An arginine, the only one in the target, stands in a loop at the edge of the binding site and offers a positive charge to any binder that approaches. The target is an RNA-binding protein from Campylobacterota, and the binder is an antibody Fv with a heavy chain (HC) and a light chain (LC).

Target: MIVEFVENYLSLLIDDKDSYNIELQEISENFSHINIYAKEDCIGLIVGKRGMLKNSLKTVINGCKIKNGKAYKINVIQKD

Starting design: VH: DVQLQESGPGLVKPSQSLSLTCTVTGYSSISGIYDNWIRQFPGNELEWMGYIDEDGSTYYNPSLKSRISITRDTSKNQFFLQLNPVTTEDTATYYCARMDHYNDVIKYWGQGTLVTVSA VL: DIKMTQSPSLMSASPGEKVTMTCSASSSIDSIYWYQQKPRSSPKPWIYLVSQRASGVPARFSGSGSGTSYSLTISSMEAEDAATYYCQQSSSEPYTFGAGTKLEIK

A model of the two together, with the target as the first chain:
Amino acid sequence: MIVEFVENYLSLLIDDKDSYNIELQEISENFSHINIYAKEDCIGLIVGKRGMLKNSLKTVINGCKIKNGKAYKINVIQKD
Amino acid sequence: DVQLQESGPGLVKPSQSLSLTCTVTGYSSISGIYDNWIRQFPGNELEWMGYIDEDGSTYYNPSLKSRISITRDTSKNQFFLQLNPVTTEDTATYYCARMDHYNDVIKYWGQGTLVTVSA
Amino acid sequence: DIKMTQSPSLMSASPGEKVTMTCSASSSIDSIYWYQQKPRSSPKPWIYLVSQRASGVPARFSGSGSGTSYSLTISSMEAEDAATYYCQQSSSEPYTFGAGTKLEIK
């Protein structure tokens, strides 16, 4: 389950599970957004320096899913 | 609380240079900041002109590439547009805008400043 | 360049009517962004990431679509919804906007 994978990944970076949440937004049968809502002070941990961590996560996820025709866009959104 | 404000001359003569300043106030902890210039012509058409990314690298609309320069002064929390030379077709309302690149939302817009290019 | 085509360019709706406007892209895009603009004001983010409402946007607004075809829907028109709506893509530079749909109240 892709959401569970992303949750496990973020749990290694962020101790406070209340500071983020993940939404799978289905756009079409073969394309979804993964929306990571995070408190202001956690965004840097999720994206990393110059977004390197976010981009690495995107690469791993799409490498695993491209064979079944499903693709993802990862978005990080400030949670109130 | 991020606010953007454009400043610069409202009247420029053809063949001269247009220079605008965007002053950013307020704090944002959002990483991946891309600062943009966008203009709106008298017929209400919007044109993205270019951005300067968090590393200071620039990307310009090809329609403007030979005429446009975007720069930043991080110590003053300002970024700048230069368009040179201008013609009457460059008459527009110019907006500065800040984009959050991690979701690609152009979230914060200035109020806009009208620039008229006229002899 | 990805051309964004909005339709209709102008429409009117009475209070309570359902309103749908469309935006098509000349090639497939990953997401779409909608802006509301009223006279003498800058564009405001309205719908982002296809279907997410910006802060303060009433629940009667919704967005949908994928690939090259997207829409903005108002489930029940209100007078304050009269404005021009622009779609915009950020999937490929140069970023491009549609020409706008002007929505008027009857």

Residues are numbered sequentially along each chain. The arginine is the target's R50, and in the starting design HC D55 forms a salt bridge with it. Nearby, HC Y102 packs on the target's V47 and K54, and HC D104 pairs with K73. The light chain covers the strands around the target's Q25, I27, H33 and I77. Everything here, structures and binding outcomes alike, is estimated by computation from modelled interfaces; nothing has been measured.

### LC Y48→W

What happens when the tyrosine at LC position 48, a framework residue beside CDR-L2, becomes tryptophan? The substitution is predicted to improve binding, and the mutant becomes the current lead. Y48 packs on the target's I77, and W48 does the same. Elsewhere, LC S31 now packs on K73 and LC Q52 gains a hydrogen bond to Q25. A larger aromatic surface against a greasy isoleucine probably helps, though those side effects may contribute too.

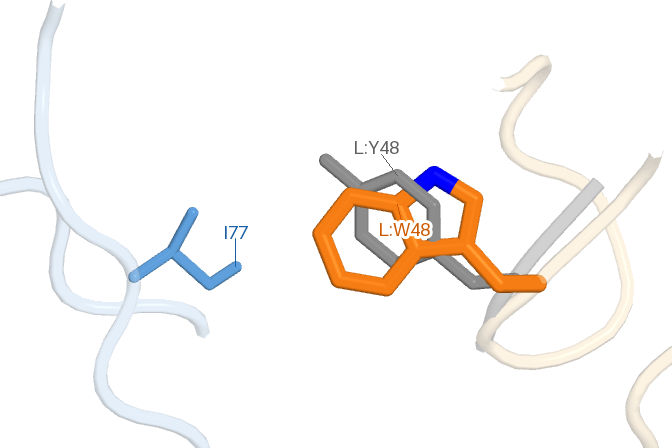
Close-up of LC Y48→W, with the old side chain in gray, the new one in orange and the target's I77 in blue. Each close-up shows one of several predicted models, with close polar atoms joined by dashes; a bond that most other predictions lack is treated as absent in the text.

### LC L49→H

Can histidine replace the leucine at LC position 49, in CDR-L2? This substitution is predicted to impair binding severely, so the current lead keeps L49. There, the leucine packs on the target's H33 and N75, while its backbone hydrogen-bonds to Q25. The mutant has no dependable predicted pose, so no new contacts can be read from it. One likely reason is that histidine is more polar than leucine and gives up greasy surface at this spot.

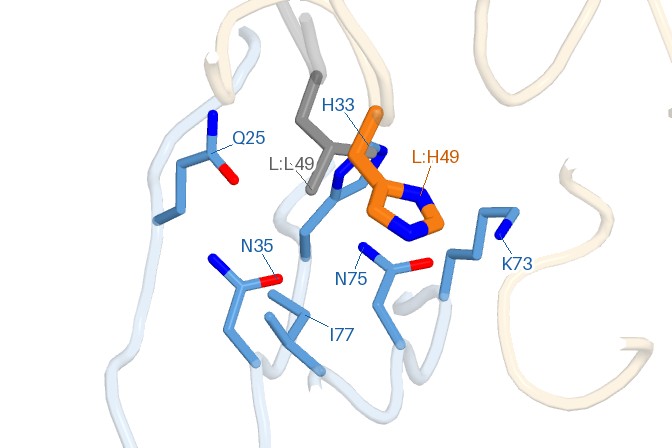
Close-up of LC L49→H with the target's Q25, H33, N35, K73, N75 and I77.

### LC Q52→W

LC Q52, also in CDR-L2, faces a polar part of the target. Would tryptophan suit it? The substitution is predicted to impair binding, and the current lead stands. Q52 hydrogen-bonds to the target's Q25 and Y37. W52 gives up both links and packs instead on N35, Y37 and I77. LC S66 gains a hydrogen bond to the backbone of I27, while LC S31 loses its packing on K73. The extra aromatic surface apparently doesn't repay the lost polar contacts.

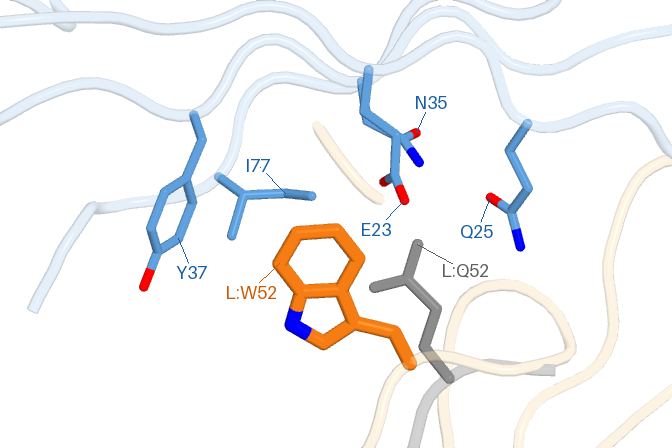
Close-up of LC Q52→W with the target's E23, Q25, N35, Y37 and I77.

### LC D30→W

What if the aspartate at LC position 30, in CDR-L1, becomes tryptophan? Binding is predicted to be badly impaired by this substitution, which is not carried forward. In the current lead, D30 packs on the target's F31 and K73, and its backbone hydrogen-bonds to H33. No trustworthy pose is predicted for the mutant, so the fate of those contacts is unknown. Tryptophan is much bulkier and lacks the negative charge that suits a neighbor like K73, which may be why it fares so poorly.

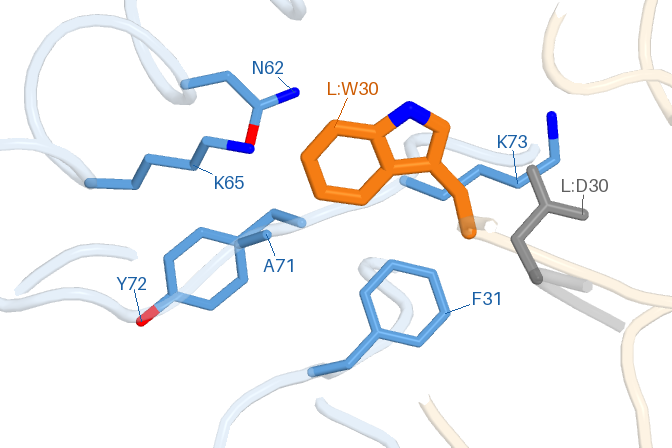
Close-up of LC D30→W with the target's F31, N62, K65, A71, Y72 and K73.

### HC D100→N

HC D100 sits in CDR-H3 but makes no steady contact with the target. Does it matter if asparagine takes its place? It seems to: the substitution is predicted to impair binding, and the current lead keeps D100. N100 has no steady contact either. Around it, HC E54 now packs on the target's R50 and HC Y102 packs on I43 and V76, while Y102 loses its packing on G51 and HC S29 loses a hydrogen bond to Q78. This mixture of gains and losses doesn't explain the result.

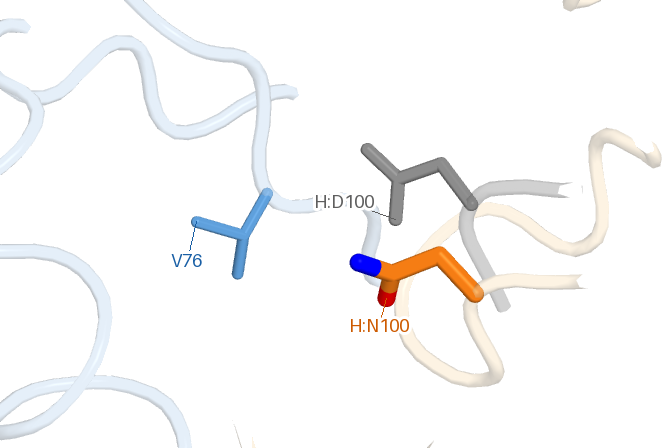
Close-up of HC D100→N with the target's V76.

### HC H101→E / LC S31→D / LC Q52→L

How does the design respond to three substitutions at once: H101→E in CDR-H3, S31→D in CDR-L1 and Q52→L in CDR-L2? Together they are predicted to impair binding greatly, and none is kept. In the current lead, H101 has no steady target contact, S31 packs on the target's K73, and Q52 hydrogen-bonds to Q25 and Y37. The mutant has no reliable pose. Leucine can't form side-chain hydrogen bonds as glutamine does, which may contribute, but the trio gives no way to divide the blame.

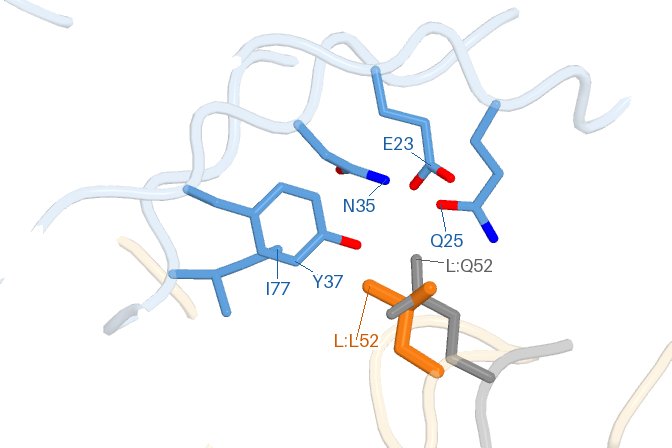
Close-up of LC Q52→L with the target's E23, Q25, N35, Y37 and I77.

### LC Q52→K

What does lysine do at LC position 52? By itself, this substitution is predicted to improve binding by a wide margin, and the mutant is the new current lead. Q52 hydrogen-bonds to the target's Q25 and Y37. K52 keeps the link to Y37, drops the one to Q25, and adds a salt bridge with E23. The likeliest reason is charge: lysine is positive, E23 is negative, and glutamine is neutral.

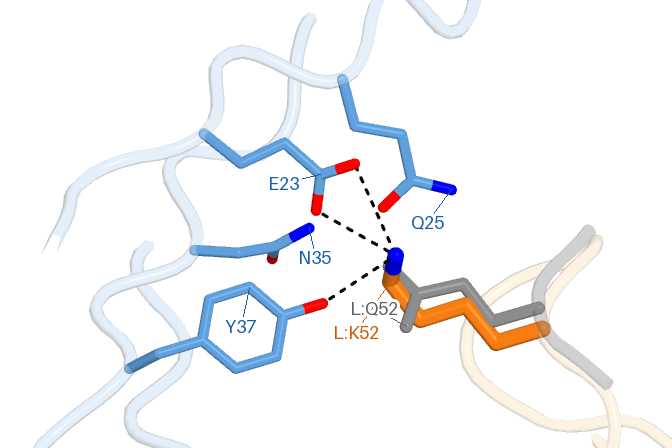
Close-up of LC Q52→K with the target's E23, Q25, N35 and Y37.

### HC D55→E

HC D55, in CDR-H2, meets the arginine that opened this account. Does a slightly longer acid do the job any differently? The substitution is predicted to leave binding about the same, and the current lead stays with D55. Aspartate packs on the target's R50 and forms a salt bridge with it; glutamate does both as well. Since each carries a negative charge, the near tie makes chemical sense.

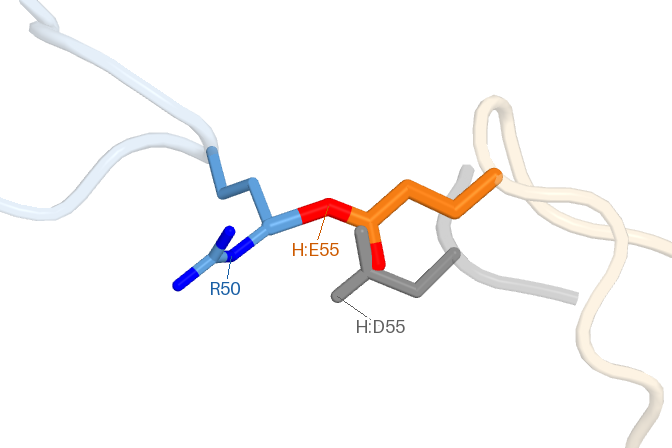
Close-up of HC D55→E with the target's R50.

### HC S29→R / HC D104→T / LC S51→Y

Suppose S29→R in CDR-H1, D104→T in CDR-H3 and S51→Y in CDR-L2 are introduced together. Can the interface absorb them? The combination is predicted to impair binding heavily, and the current lead is unchanged. There, HC S29 only grazes the target's E40, I43 and Q78, HC D104 forms a salt bridge with K73, and LC S51 hydrogen-bonds to Q25. The mutant's pose is too uncertain to interpret. Threonine has no charge to offer K73, a plausible part of the loss, but the three effects can't be separated.

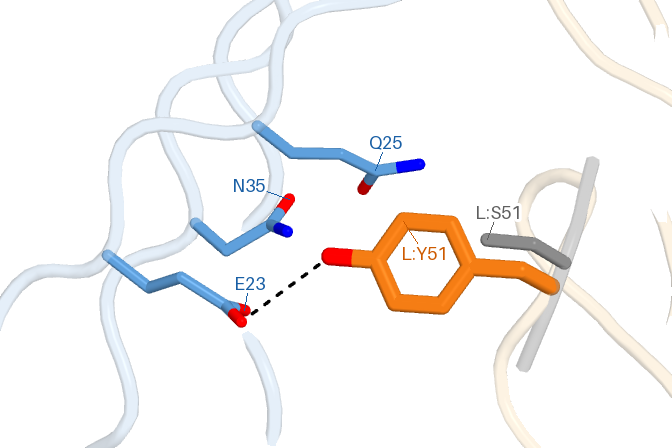
Close-up of LC S51→Y with the target's E23, Q25 and N35.

### HC N103→H

Would histidine work in place of the asparagine at HC position 103, in CDR-H3? A large loss is expected, as the substitution is predicted to impair binding strongly. The current lead retains N103, which packs on the target's N75 and uses its side chain to hydrogen-bond to the backbone of V76. The mutant has no dependable pose to show what replaces these contacts. Histidine is larger than asparagine, so a shortage of room is one possible reason.

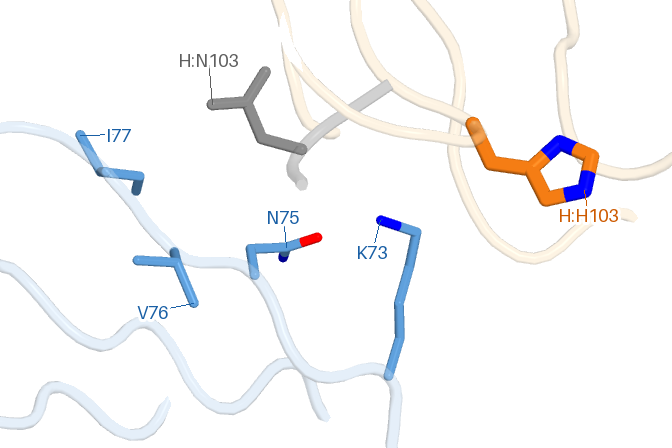
Close-up of HC N103→H, the mutant laid onto the earlier design's pose, with the target's K73, N75, V76 and I77.

### HC G32→Y / HC D100→E / HC V105→T

What comes of joining G32→Y in CDR-H1 with D100→E and V105→T in CDR-H3? This set is predicted to improve binding, and all three substitutions enter the new current lead. G32 had no steady contact with the target, whereas Y32 packs on G44 and V47. D100 had only a faint touch on V76, and E100 has no steady contact; position 105 has none before or after. The tyrosine's added surface is a reasonable explanation, but the set was tried only as a whole, so its share is unproven.

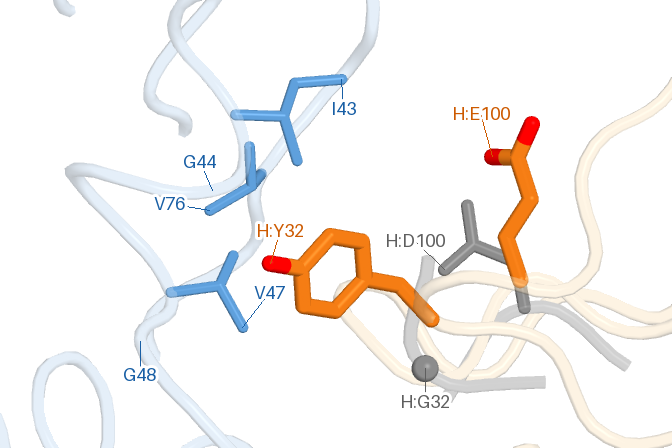
Close-up of HC G32→Y and HC D100→E with the target's I43, G44, V47, G48 and V76.

### HC D55→E, in the new lead

With Y32 now in the heavy chain, does D55→E in CDR-H2 behave differently? Again, the substitution is predicted to make no real difference to binding, and D55 remains in the current lead. Both acids pack on the target's R50 and form a salt bridge with it. The shared negative charge again seems to be what counts, more than the length of the side chain.

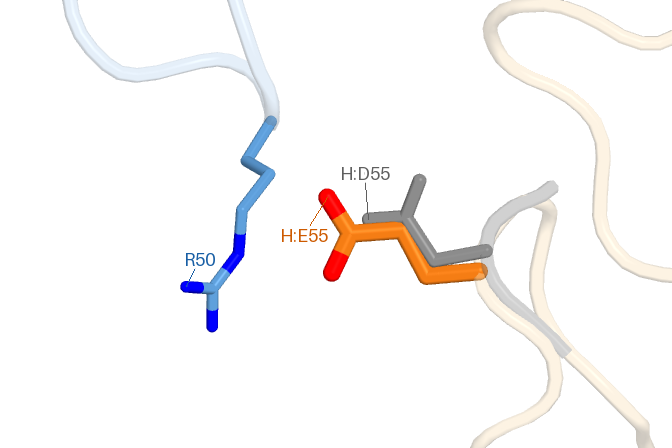
Close-up of HC D55→E in the later lead with the target's R50.

### HC Y32→E / HC Y102→S / LC S31→Y

Can Y32→E in CDR-H1, Y102→S in CDR-H3 and S31→Y in CDR-L1 build a different but equally good interface? The mutant is predicted to impair binding, so the current lead holds. It also adopts a different pose. Before, Y32 packs on the target's G44 and V47, Y102 on I43, V47, K54 and V76, and S31 makes only light contact. Afterward, E32 forms a salt bridge with K54, S102 hydrogen-bonds to K54, N75 and the backbone of I74, and Y31 packs on I77. These polar gains may not make up for the lost aromatic packing, though the shifted pose blurs the comparison.

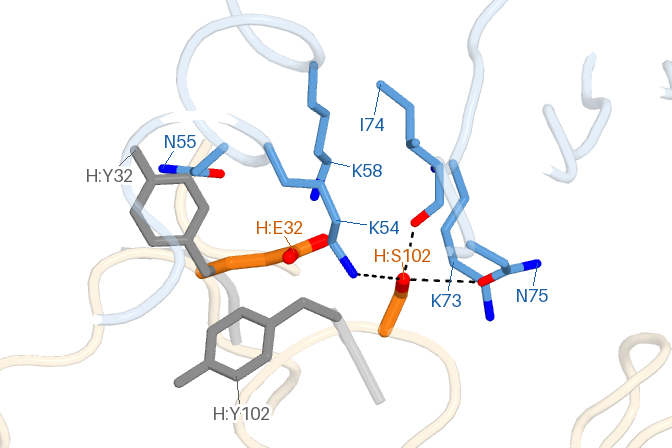
Close-up of HC Y102→S and HC Y32→E, the old binder laid onto the new pose, with the target's K54, N55, K58, K73, I74 and N75.

### HC D55→E / LC D30→Y / LC Y33→K

What if D55→E in CDR-H2 is joined by D30→Y and Y33→K, both in CDR-L1? The trio is predicted to impair binding severely and is not kept. In the current lead, HC D55 holds the target's R50, LC D30 packs on F31 and K73 with a backbone hydrogen bond to H33, and LC Y33 lightly touches K73. The mutant has no reliable pose. D55→E was neutral alone, so suspicion falls on the light-chain pair. Both of those changes remove or oppose what a positive K73 should favor, but they aren't separated.

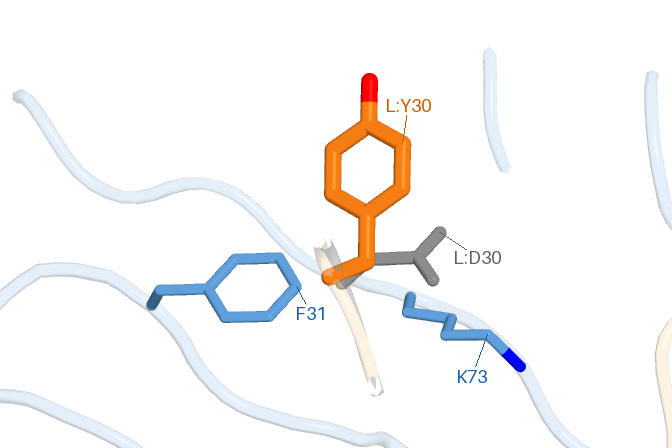
Close-up of LC D30→Y, the mutant laid onto the earlier design's pose, with the target's F31 and K73.

### LC W48→Y

Does the current lead still depend on tryptophan at LC framework position 48, or will tyrosine do? The substitution is predicted to leave binding about where it was, and W48 stays. W48 packs on the target's I77, while Y48 only brushes it, and HC N103 loses its packing on N75. Both side chains are aromatic, which may be why the swap is tolerated. Tryptophan's earlier advantage evidently depends on the rest of the design.

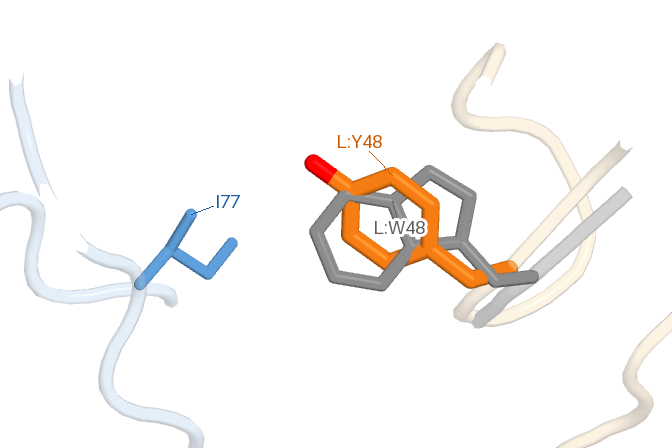
Close-up of LC W48→Y with the target's I77.

### HC N103→W

How does HC position 103, in CDR-H3, take to tryptophan? Poorly: the substitution is predicted to impair binding by a large margin, and N103 remains in the current lead. The asparagine packs on the target's N75, and its side chain hydrogen-bonds to the backbone of V76. The mutant has no trustworthy pose. Tryptophan is far bulkier than asparagine, so size is again a likely obstacle.

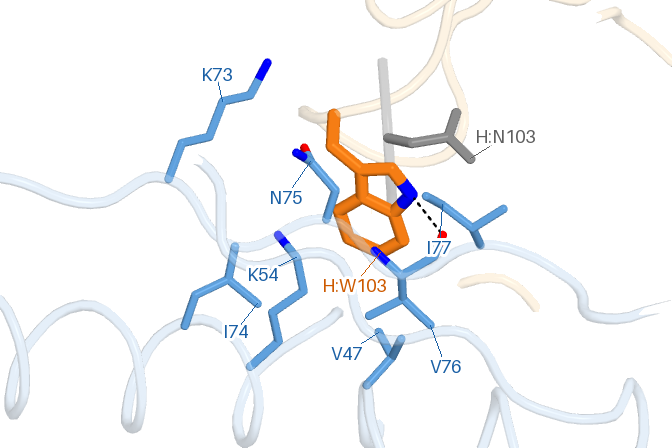
Close-up of HC N103→W with the target's V47, K54, K73, I74, N75, V76 and I77.

### LC I29→V / LC V50→A / LC K52→N

Can the light chain accept I29→V in CDR-L1 together with V50→A and K52→N in CDR-L2? The set is predicted to impair binding greatly, and the current lead is retained. In it, I29 has no steady target contact, V50 packs on the target's I27, and K52 forms a salt bridge with E23 and a hydrogen bond to Y37. The mutant's pose is unreliable. Asparagine carries no charge to pair with E23, which probably hurts, but the smaller alanine could matter as well.

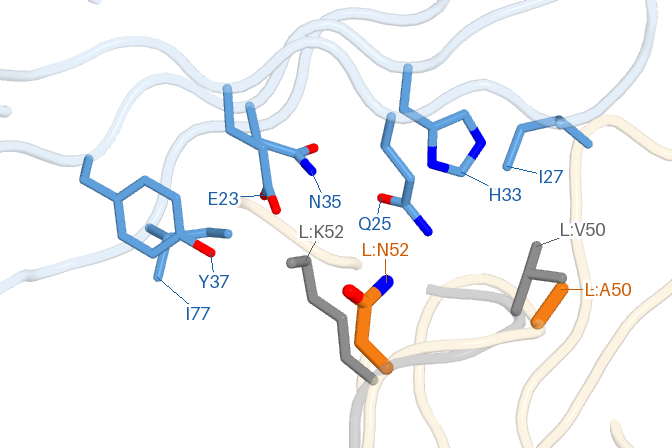
Close-up of LC K52→N and LC V50→A, the mutant laid onto the earlier design's pose, with the target's E23, Q25, I27, H33, N35, Y37 and I77.

### What this target wants from a binder

The best design overall is the mutant that brought in HC G32→Y / D100→E / V105→T, on top of LC Y48→W and LC Q52→K. It is predicted to bind far better than the starting design.

Final design: VH: DVQLQESGPGLVKPSQSLSLTCTVTGYSSISYIYDNWIRQFPGNELEWMGYIDEDGSTYYNPSLKSRISITRDTSKNQFFLQLNPVTTEDTATYYCARMEHYNDTIKYWGQGTLVTVSA VL: DIKMTQSPSLMSASPGEKVTMTCSASSSIDSIYWYQQKPRSSPKPWIWLVSKRASGVPARFSGSGSGTSYSLTISSMEAEDAATYYCQQSSSEPYTFGAGTKLEIK

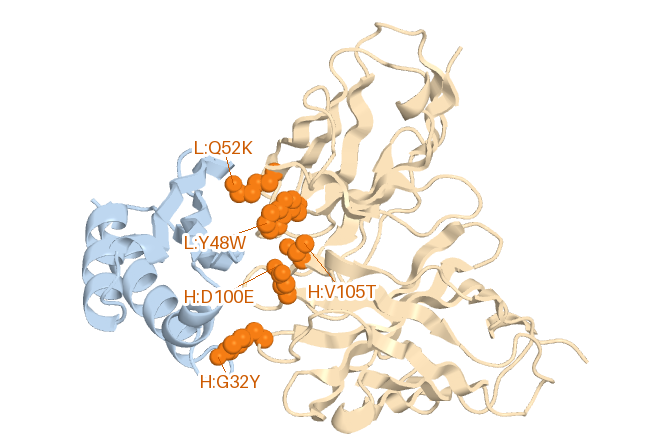
The whole final complex, with the target in pale blue, the binder in pale orange and the side chains that differ from the start as orange spheres.

The predictions favor matching charge with charge. LC position 52 wants a long, positive side chain to reach the target's E23: lysine does far better than glutamine, and tryptophan does worse than glutamine. HC position 55 wants an acid for R50, and aspartate and glutamate serve about equally. HC D104 pairs with K73 and looks worth keeping, although its loss was tried only alongside other changes.

Other positions depend on size and surface. HC position 103 favors asparagine, since both histidine and tryptophan are predicted to be very harmful. LC position 30 favors its small acid over tryptophan, and tyrosine also did badly, though in company. LC position 49 favors greasy leucine over histidine. LC position 48 accepts either large aromatic against I77, with tryptophan ahead in one setting and level in another.

Some lessons stay tentative. Aromatics at HC 32 and HC 102 seem to suit the surface around V47, but neither was tested alone. HC D100 shouldn't become asparagine, for reasons the contacts don't reveal, while glutamate is accepted there as part of an improving set. What to avoid, on these predictions, is bulk at HC 103 or LC 30, polarity at LC 49, and the loss of a charge that already has a partner.